The target is a helical stretch of RNA polymerase, the enzyme that copies DNA into RNA, from the bacterium Candidatus Regiella insecticola. The sequence used here may be only one domain of it.

Target sequence: MLQQAETWAAQYAQGVITTAKEEADDKLSNELARLVALKKVNPSIRDEEIITLQNNREQVLAHLNQASYRLDAIRLIVVTH

The binder is an antibody Fv, a heavy and a light variable domain, with each chain numbered sequentially from its first residue.

Starting binder, heavy then light: VH: QVQLVQSGAEVKKPGSSVKVSCKASGGTKRSNIFSWVRQAPGQGLEWMGWINLSIGIANYAQKFQGRVIITADESSNTAYMELNSLKSEDTAVYYCAKDFYRSKGGEPSTQPLVFDIWGQGTMVTVSS VL: DIVLTQTPLSLPVSLGDQASISCRSSQSLLDFGGLNQLHWYLQKPGQSPKLLIYKVSNKQSGVPDRFSGSGSGTDFTLKISRVEAEDLGVYFCSQGFILEYQTFGAGTKLELK

Predicted structure:
């Protein structure tokens, strides 16, 4: 039996996650580019700061990607039953 | 899919400058980074630098620092590479490339310096 | 800077052969935050390079299953299980340290015997 309210909530949540992924990717990529350029003229900026920012970026995007997988799996189960 | 279209081939004299354009068109949202890579005849690939179109910040490979200027026009989605004080060693095909971007599940949306889209290349010949 | 050394520089094959191309980094790529940012490109004659594999083992969309990548740290390998005519060309490995710089290997030419 398809529960329409659950299907609509899953579709809405997917849209929110997709928007969050695009915004986080854009913002974090721009901040990474700024930090790399600043390191060229500011000797106090270390490789570790760039590595930390990149790792944080990858973790945020990976978490949002995992949330998308869970929502897609729920939609498939609902549609097939 | 995104396409990168570069300006045409150029023949230059030593000591002059060249400015190559690269326009991105079509497809869905892309990364903000344009990169420039060159290849001398019969040689390998050499990274020159990138620009972030959104914020206008460029970063150059040390070998080209002081000779290369990378700029962008965000409104036309176009990047430019200008190489000054040309020498015969600068004879090469110059490529623009964009970083990998995905908006659907799997890996993160952008992968820094992983070029999944390349322009067709611009031959620049430096001879007297 | 990091130097990538590819071996062999020329790899003659017959169609249907298995091919294996090595890329060795002068410094462990794990030293950069544990990130194996090692990628593979194919350049066919007269064409721009095309991405095959990113981050060691992830195949780009449209890349046939016969391609695989492996390795970690300093030693990386690209394998082609059954070479086809469309696979001929020059293979480059590359690494990129977090938007700061990128280097390429010298290339391995995959060509018919």
């Amino acid at each position: 039996m398809l529960q329409q309210a659950e299907t609509w909530a899953a579709q809405y949540a997917q849209g929110v996650i997709t928007t969050a992924k695009e915004e986080a990717d854009d913002k974090l990529s721009n901040e990474l580019a700024r930090l790399v350029a600043l390191k060229k003229v500011n000797p106090s900026i270390r490789d570790e700061e760039i590595i930390t920012l990149q790792n944080n970026r990858e973790q945020v995007l990976a978490h949002l990607n995992q949330a998308s997988y869970r929502l897609d799996a729920i939609r498939l189960i609902v549609v097939t039953h | 899919q995104v396409q990168l279209v570069q300006s045409g081939a150029e023949v230059k004299k030593p000591g002059s400058s060249v400015k190559v354009s690269c326009k991105a068109s079509g497809g869905t949202k892309r990364s903000n980074i344009f990169s420039w890579v060159r290849q001398a005849p019969g040689q390998g690939l050499e990274w020159m630098g990138w620009i972030n179109l959104s914020i206008g910040i460029a970063n150059y490979a040390q070998k080209f620092q002081g000779r290369v200027i990378i700029t962008a026009d965000e409104s036309s989605n176009t990047a430019y590479m200008e190489l000054n004080s040309l020498k015969s060693e600068d004879t090469a095909v110059y490529y623009c490339a964009k970083d990998f971007y995905r908006s659907k599940g799997g890996e993160p949306s952008t992968q820094p310096l992983v070029f999944d889209i390349w322009g067709q290349g611009t031959m620049v010949t430096v001879s007297s | 800077d990091i130097v990538l050394t590819q071996t062999p520089l020329s790899l003659p094959v017959s169609l249907g052969d298995q091919a294996s191309i090595s890329c060795r980094s002068s410094q462990s790529l794990l030293d950069f935050g544990g990130l194996n940012q090692l990628h593979w490109y194919l350049q066919k004659p007269g064409q721009s390079p095309k991405l095959l594999i990113y981050k060691v083992s992830n195949k780009q969309s449209g890349v046939p299953d016969r391609f695989s990548g492996s390795g970690s740290g300093t030693d990386f390998t690209l394998k082609i299980s059954r070479v086809e005519a469309e696979d001929l060309g020059v293979y480059f490995c590359s690494q990129g340290f977090i938007l700061e710089y990128q280097t390429f290997g010298a290339g391995t030419k995959l060509e018919l015997k």

The site lies on the target's helices and mixes charged residues (D25, D26, R34, K39, K40, D47, R57) with nonpolar ones (L32, A33, V36, I50, I51). In the starting model, heavy W50, N52, I55 and I57 covered N30, A33, R34 and V36. Heavy K29 paired with D26, and heavy T110 reached D25 and R57. Light F97, I98 and L99 lay against the nonpolar patch, while light E100 formed a salt bridge with K39.

Every structure and every outcome below was computed by a prediction model; no assay was run. Each trial altered the baseline, the best design so far, and a mutation was carried forward only if the new design was predicted to bind better.

## Trial 1: heavy A58P

With A58P installed in CDR-H2, the antibody was predicted to be a far inferior binder, so the baseline stayed as it was. Heavy A58 had made only slight contact with the target's A37, and the position of P58 was too uncertain to read. So small a contact does not account for so large a drop. Proline's rigid backbone may have disturbed the loop, but that is an inference.

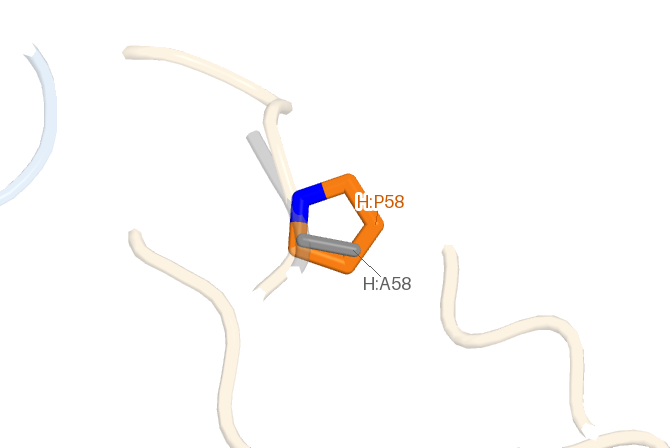
Heavy A58P in close-up, with the old side chain in gray and the new one in orange; no target residue, which would be blue, is close enough to be drawn. These views use one predicted model apiece and draw its polar contacts as dashes; the text counts only contacts that most of the models share.

## Trial 2: heavy I55S

The I55S variant, also altered in CDR-H2, bound the target worse, probably, and was not kept. Heavy I55 had rested against the target's N30 and R34. S55 could not be placed reliably. The likely reason is lost bulk: serine is small and polar, and offers little surface to cover either neighbor.

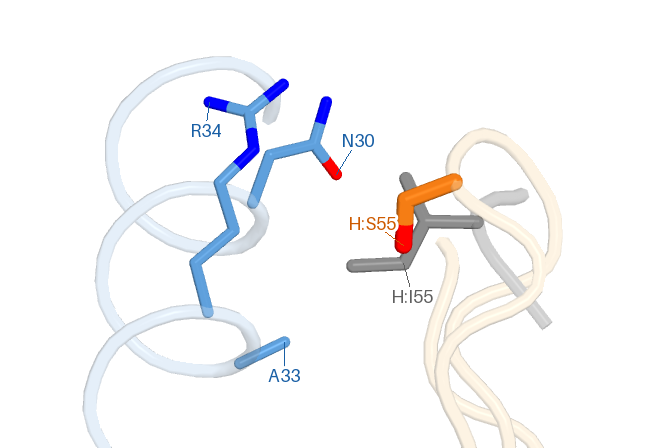
Heavy I55S beside the target's N30, A33 and R34.

## Trial 3: heavy E107D and light G33L

The interaction made by the variant with E107D in CDR-H3 and G33L in CDR-L1 was predicted to lose strength against the baseline, which was retained. The backbone of heavy E107 had hydrogen-bonded to the target's N65, and light G33 had lightly touched I51 and N55. Neither new residue had a dependable position. Leucine is much larger than glycine and may have crowded the target, but the two mutations were never separated.

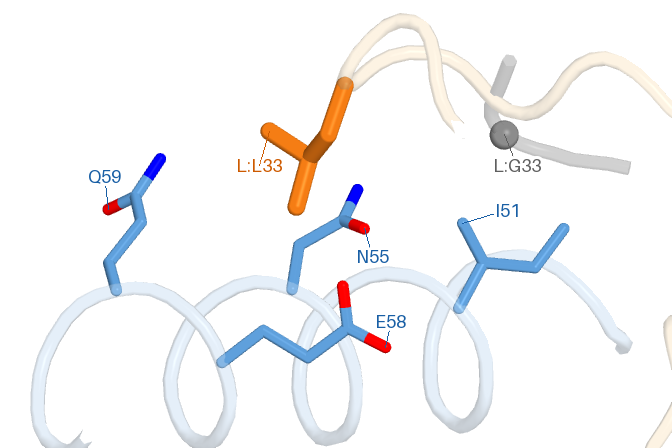
Light G33L, laid onto the earlier design's pose, near the target's I51, N55, E58 and Q59.

## Trial 4: heavy P112L

The likely effect of P112L, in CDR-H3, was that binding got stronger, and L112 joined the baseline. Heavy P112 had only brushed the target's L32, Q54 and R57, whereas L112 packed firmly against R57. The side chain of heavy T110 lost its hydrogen bond to R57 in the process. Leucine's larger nonpolar surface probably more than made up for that.

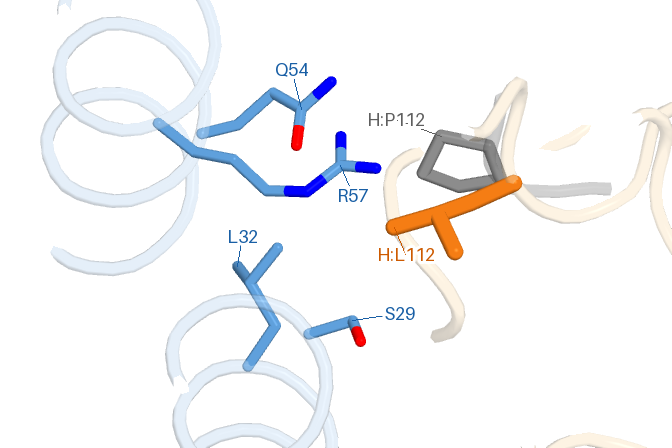
Heavy P112L with the target's S29, L32, Q54 and R57.

## Trial 5: light L35N

The antibody with L35N in CDR-L1 was predicted to underperform the baseline, and L35 was kept. Light L35 had lightly touched the target's N55; N35 lightly touched E58 instead. Elsewhere, heavy R30 gained contact with E22 and heavy P108 with N65, but heavy K29 lost its salt bridge with D26. Replacing a nonpolar side chain with a polar one may have weakened this edge of the interface.

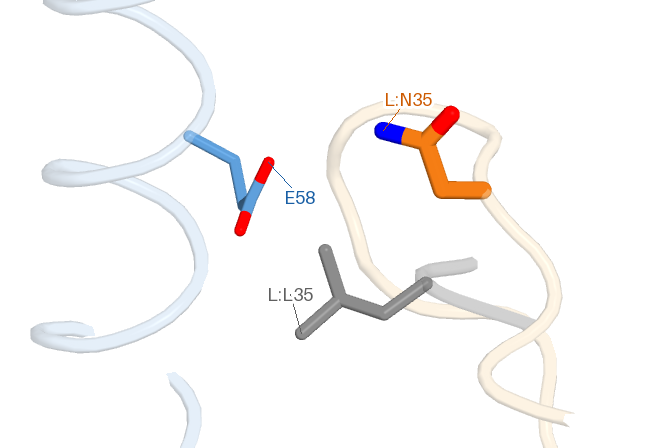
Light L35N near the target's E58, with the old binder laid onto the new pose.

## Trial 6: heavy T110V and light L35I

With T110V in CDR-H3 and L35I in CDR-L1, the antibody was predicted to be a far inferior binder, and neither mutation was kept. Heavy T110 had hydrogen-bonded to the target's D25 through its side chain and to R57 through its backbone. Light L35 had only grazed N55. Neither replacement was placed with confidence. Valine's side chain cannot form the bond to D25, a plausible cause, though L35I may have contributed.

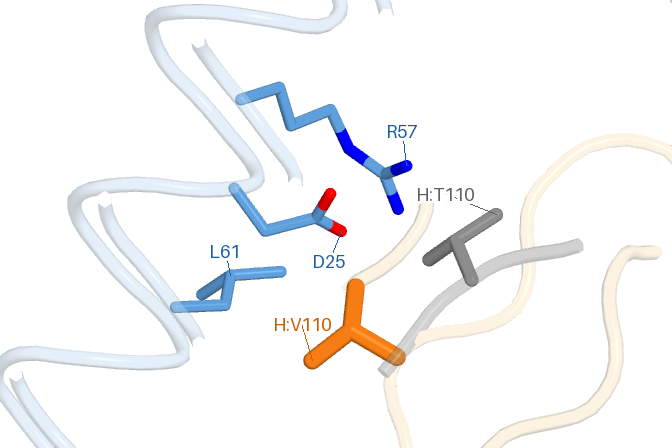
Heavy T110V near the target's D25, R57 and L61.

## Trial 7: heavy N59D

The N59D variant, altered in CDR-H2, bound the target far worse, probably, and N59 stayed. That asparagine had hydrogen-bonded to the target's K40, while D59 had no trustworthy position. An acidic residue might have been expected to suit a lysine, so the contacts do not explain this result.

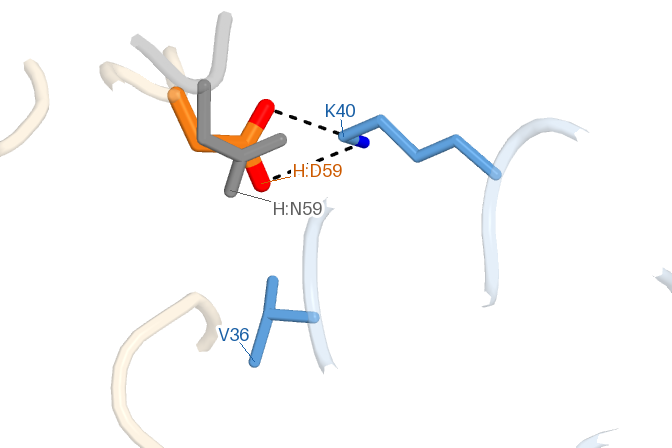
Heavy N59D near the target's V36 and K40.

## Trial 8: light L35Q

The interaction made by the L35Q variant was predicted to lose strength against the baseline, which did not change. L35's slight contact with the target's N55 vanished, and Q35 held nothing consistently. Light I98 also lost its packing on I50 and Q54, and light L99 its packing on A33. As with L35N, a polar side chain had replaced a nonpolar one, which may be why both fell short.

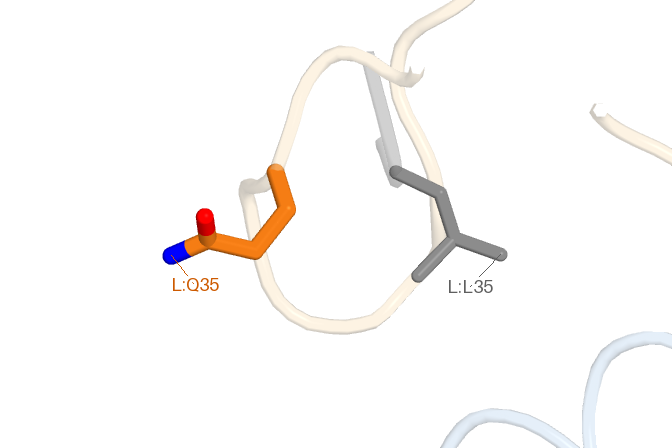
Light L35Q, with the old binder laid onto the new pose; no target residue is close enough to be drawn.

## Trial 9: heavy S103R and light F32I

The likely effect of S103R in CDR-H3 together with F32I in CDR-L1 was that binding got weaker, so both were dropped. Heavy S103 had lightly touched the target's K21 and E22, and light F32 had touched I51; neither replacement made lasting contact. The K29 salt bridge with D26, T110's backbone hydrogen bond to R57 and L99's packing on A33 also disappeared. R103 may have been repelled by K21, which is also positive, but the pair cannot be untangled.

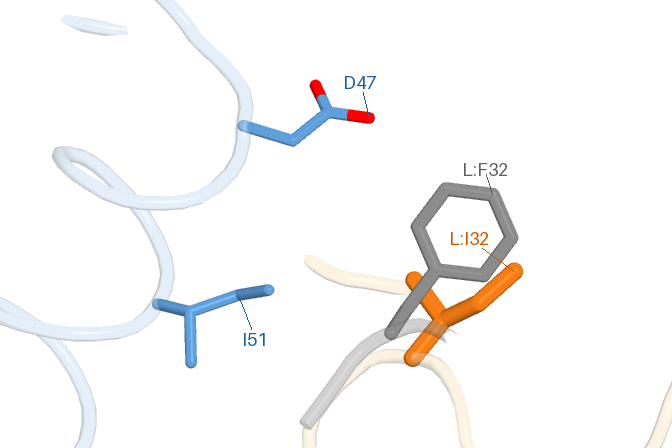
Light F32I near the target's D47 and I51.

## Trial 10: heavy N32L and heavy K104E

The antibody with N32L in CDR-H1 and K104E in CDR-H3 was predicted to underperform the baseline, and neither mutation was carried forward. N32 had lightly touched the target's D26 and N30; L32 packed on D26. K104's slight contact with K21 was not replaced by E104. Heavy R30 gained salt bridges with D25 and D26, while K29 lost its own with D26. A nonpolar leucine is a poor match for charged D26, which may have mattered.

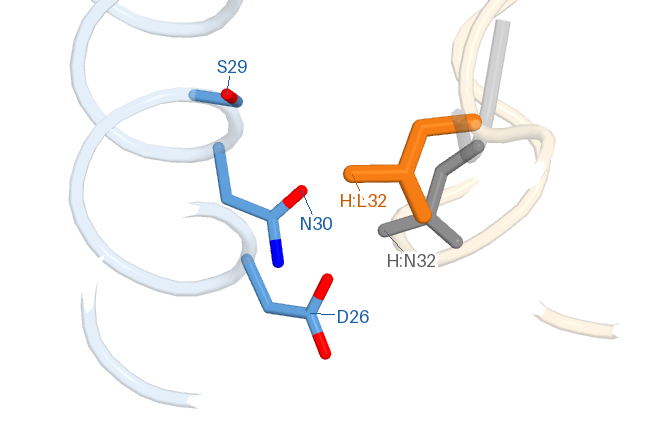
Heavy N32L near the target's D26, S29 and N30.

## Trial 11: heavy N59T and heavy Y101H

With N59T in CDR-H2 and Y101H in CDR-H3, the antibody was predicted to be a far inferior binder, and the baseline stood. N59 had hydrogen-bonded to the target's K40, and Y101 had lightly touched E22 and D25. Neither new side chain could be located reliably. Threonine is shorter than asparagine and may not have reached K40, but Y101H could equally be responsible.

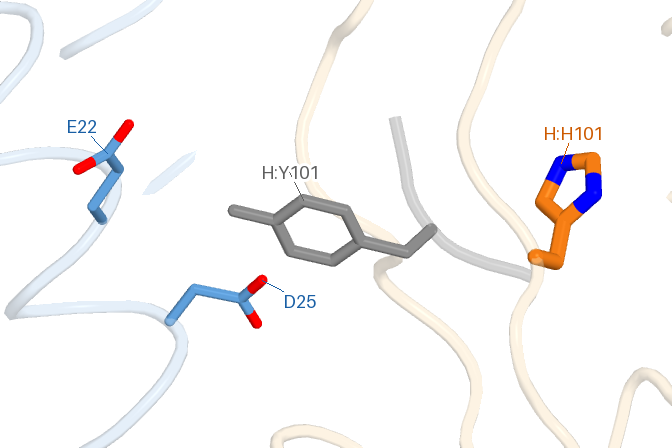
Heavy Y101H near the target's E22 and D25.

## Trial 12: heavy S109W and heavy L112D

The variant with S109W and L112D, both in CDR-H3, bound the target far worse, probably, and was set aside. S109 had lightly touched the target's D25 and L61, and L112 had packed on R57. The new residues had no dependable positions. Tryptophan's bulk may have been too much for the space serine had filled, though the loss of L112 is an equally open explanation.

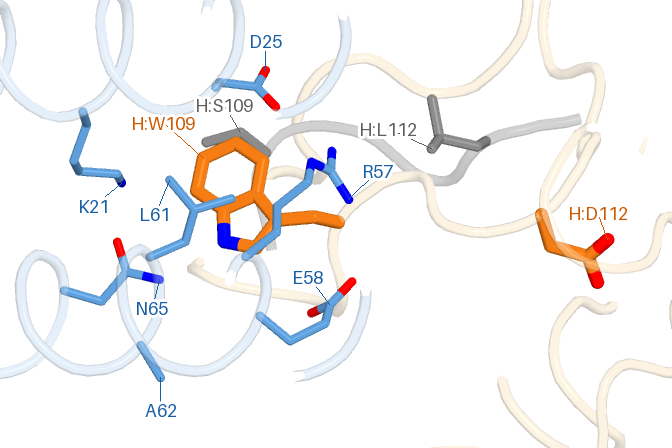
Heavy S109W and L112D, laid onto the earlier design's pose, near the target's K21, D25, R57, E58, L61, A62 and N65.

## Trial 13: heavy K29R and light E100K

The interaction made by the variant with K29R in CDR-H1 and E100K in CDR-L3 was predicted to lose much of its strength against the baseline, which was retained. K29 had paired with the target's D26. E100 had formed a salt bridge with K39 and packed on V36, K39 and I50, despite having the like-charged D47 nearby. Neither replacement settled into a clear position. K29R preserved the charge while E100K reversed it, so repulsion from K39 is the likelier cause, though this is unproven.

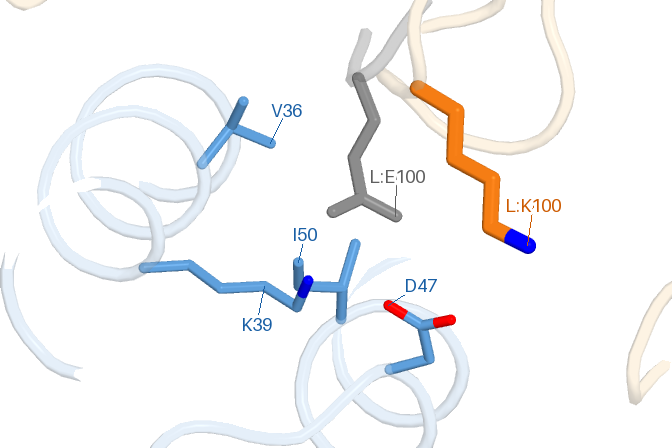
Light E100K, laid onto the earlier design's pose, near the target's V36, K39, D47 and I50.

## Trial 14: heavy P108Y and light F32K

The likely effect of P108Y in CDR-H3 together with F32K in CDR-L1 was that binding got stronger, and both entered the baseline. P108 had made no lasting contact. Y108 packed on the target's K21, E22 and D25, hydrogen-bonded to D25, and bonded to N65 through its backbone. F32 had only touched I51, while K32 formed a salt bridge with D47. Light I98 lost its packing on I51. The new polar and charged contacts probably helped, but their shares are unknown.

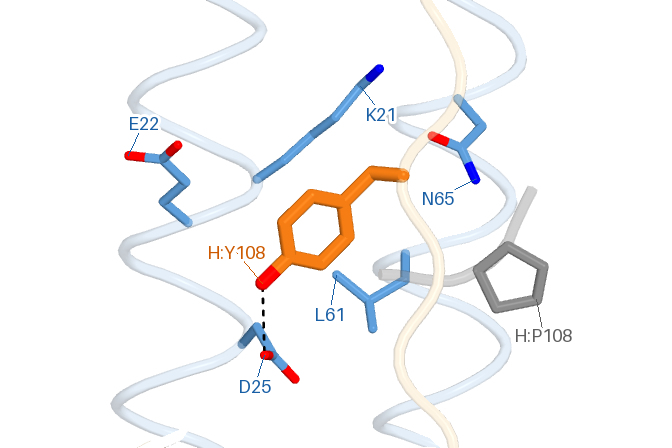
Heavy P108Y near the target's K21, E22, D25, L61 and N65, with the old binder laid onto the new pose.

## Trial 15: heavy I33Y and light F97Y

The antibody with I33Y in CDR-H1 and F97Y in CDR-L3 was predicted to outbind the baseline, and both mutations were carried forward. I33 had made no steady contact; Y33 packed on the target's S29 and A33, and its side chain hydrogen-bonded to their backbone. Y97 still packed on I51, and its backbone now bonded to Q54. Heavy I57 and N59 gained packing on A33, A37 and V36. In exchange, heavy Y60 lost its bond to K40, and light I98 its packing on L32 and Q54. Y33's larger, partly polar side chain probably contributed, though F97Y was not tested apart.

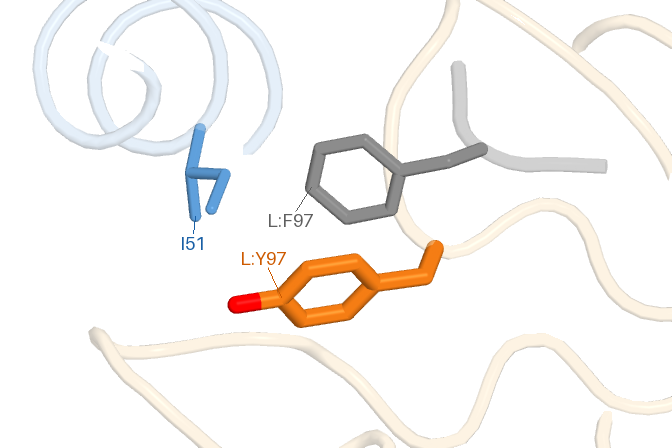
Light F97Y near the target's I51.

## Trial 16: heavy R102H and light I98S

With R102H in CDR-H3 and I98S in CDR-L3, the antibody was predicted to be an equivalent binder, and the baseline was left alone. Position 102 had no steady contact before or after. I98 had packed on the target's D47, I50 and I51, whereas S98 only grazed I50 and Q54. Heavy T110 gained a hydrogen bond to D25 and lost its packing on L61. The contacts do not show clearly why the result came out level.

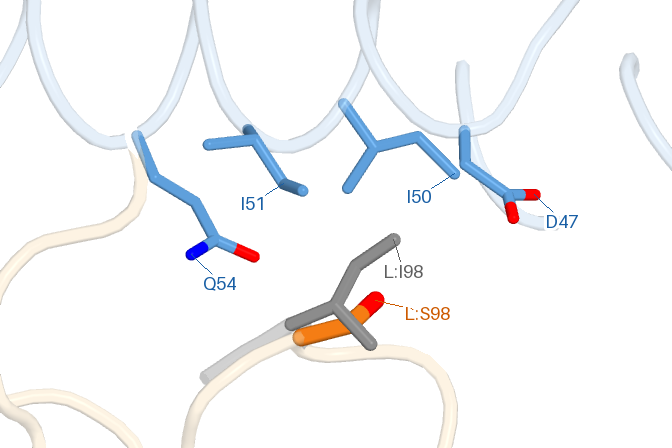
Light I98S near the target's D47, I50, I51 and Q54.

## The final design

The best design was the baseline set in trial 15, carrying heavy I33Y, P108Y and P112L with light F32K and F97Y. It was predicted to bind far better than the starting antibody, through an interface modelled with moderate confidence. In this final model, light K32 paired with the target's E48 rather than D47.

Final binder, heavy then light: VH: QVQLVQSGAEVKKPGSSVKVSCKASGGTKRSNYFSWVRQAPGQGLEWMGWINLSIGIANYAQKFQGRVIITADESSNTAYMELNSLKSEDTAVYYCAKDFYRSKGGEYSTQLLVFDIWGQGTMVTVSS VL: DIVLTQTPLSLPVSLGDQASISCRSSQSLLDKGGLNQLHWYLQKPGQSPKLLIYKVSNKQSGVPDRFSGSGSGTDFTLKISRVEAEDLGVYFCSQGYILEYQTFGAGTKLELK

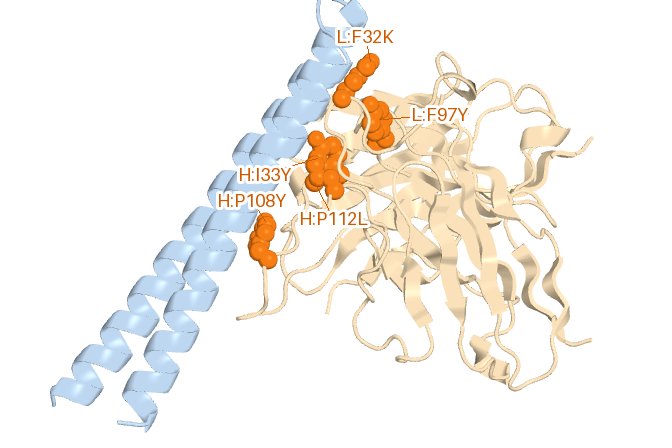
The whole final complex, with the target in pale blue, the binder in pale orange and the side chains that differ from the start as orange spheres.

## What this target wants from a binder

The predictions favored a heavy chain that covers N30, A33, R34 and V36 with nonpolar and aromatic side chains. I55 should keep its bulk, since serine alone cost predicted binding. Tyrosine at heavy 33 and 108 suited surfaces offering both packing and hydrogen bonds, though each arrived with a partner mutation. Leucine at heavy 112, tested alone, suited R57. Heavy N59 is best left as asparagine beside K40: aspartate alone was far worse, and threonine failed in company.

On the light chain, L35 should stay nonpolar, since asparagine and glutamine each fell short alone; isoleucine was tried only alongside T110V. A lysine at position 32 suited the acidic D47 and E48, and a glutamate at 100 suited K39, with the doubt that belongs to paired mutations. I98 seemed more tolerant, as serine there, paired with R102H, came out level.

The predictions advise against proline at heavy 58. They also urge caution about removing T110's hydrogen-bonding side chain, adding great bulk at heavy 109, or reversing the charge at light 100, although none of those three was tested alone.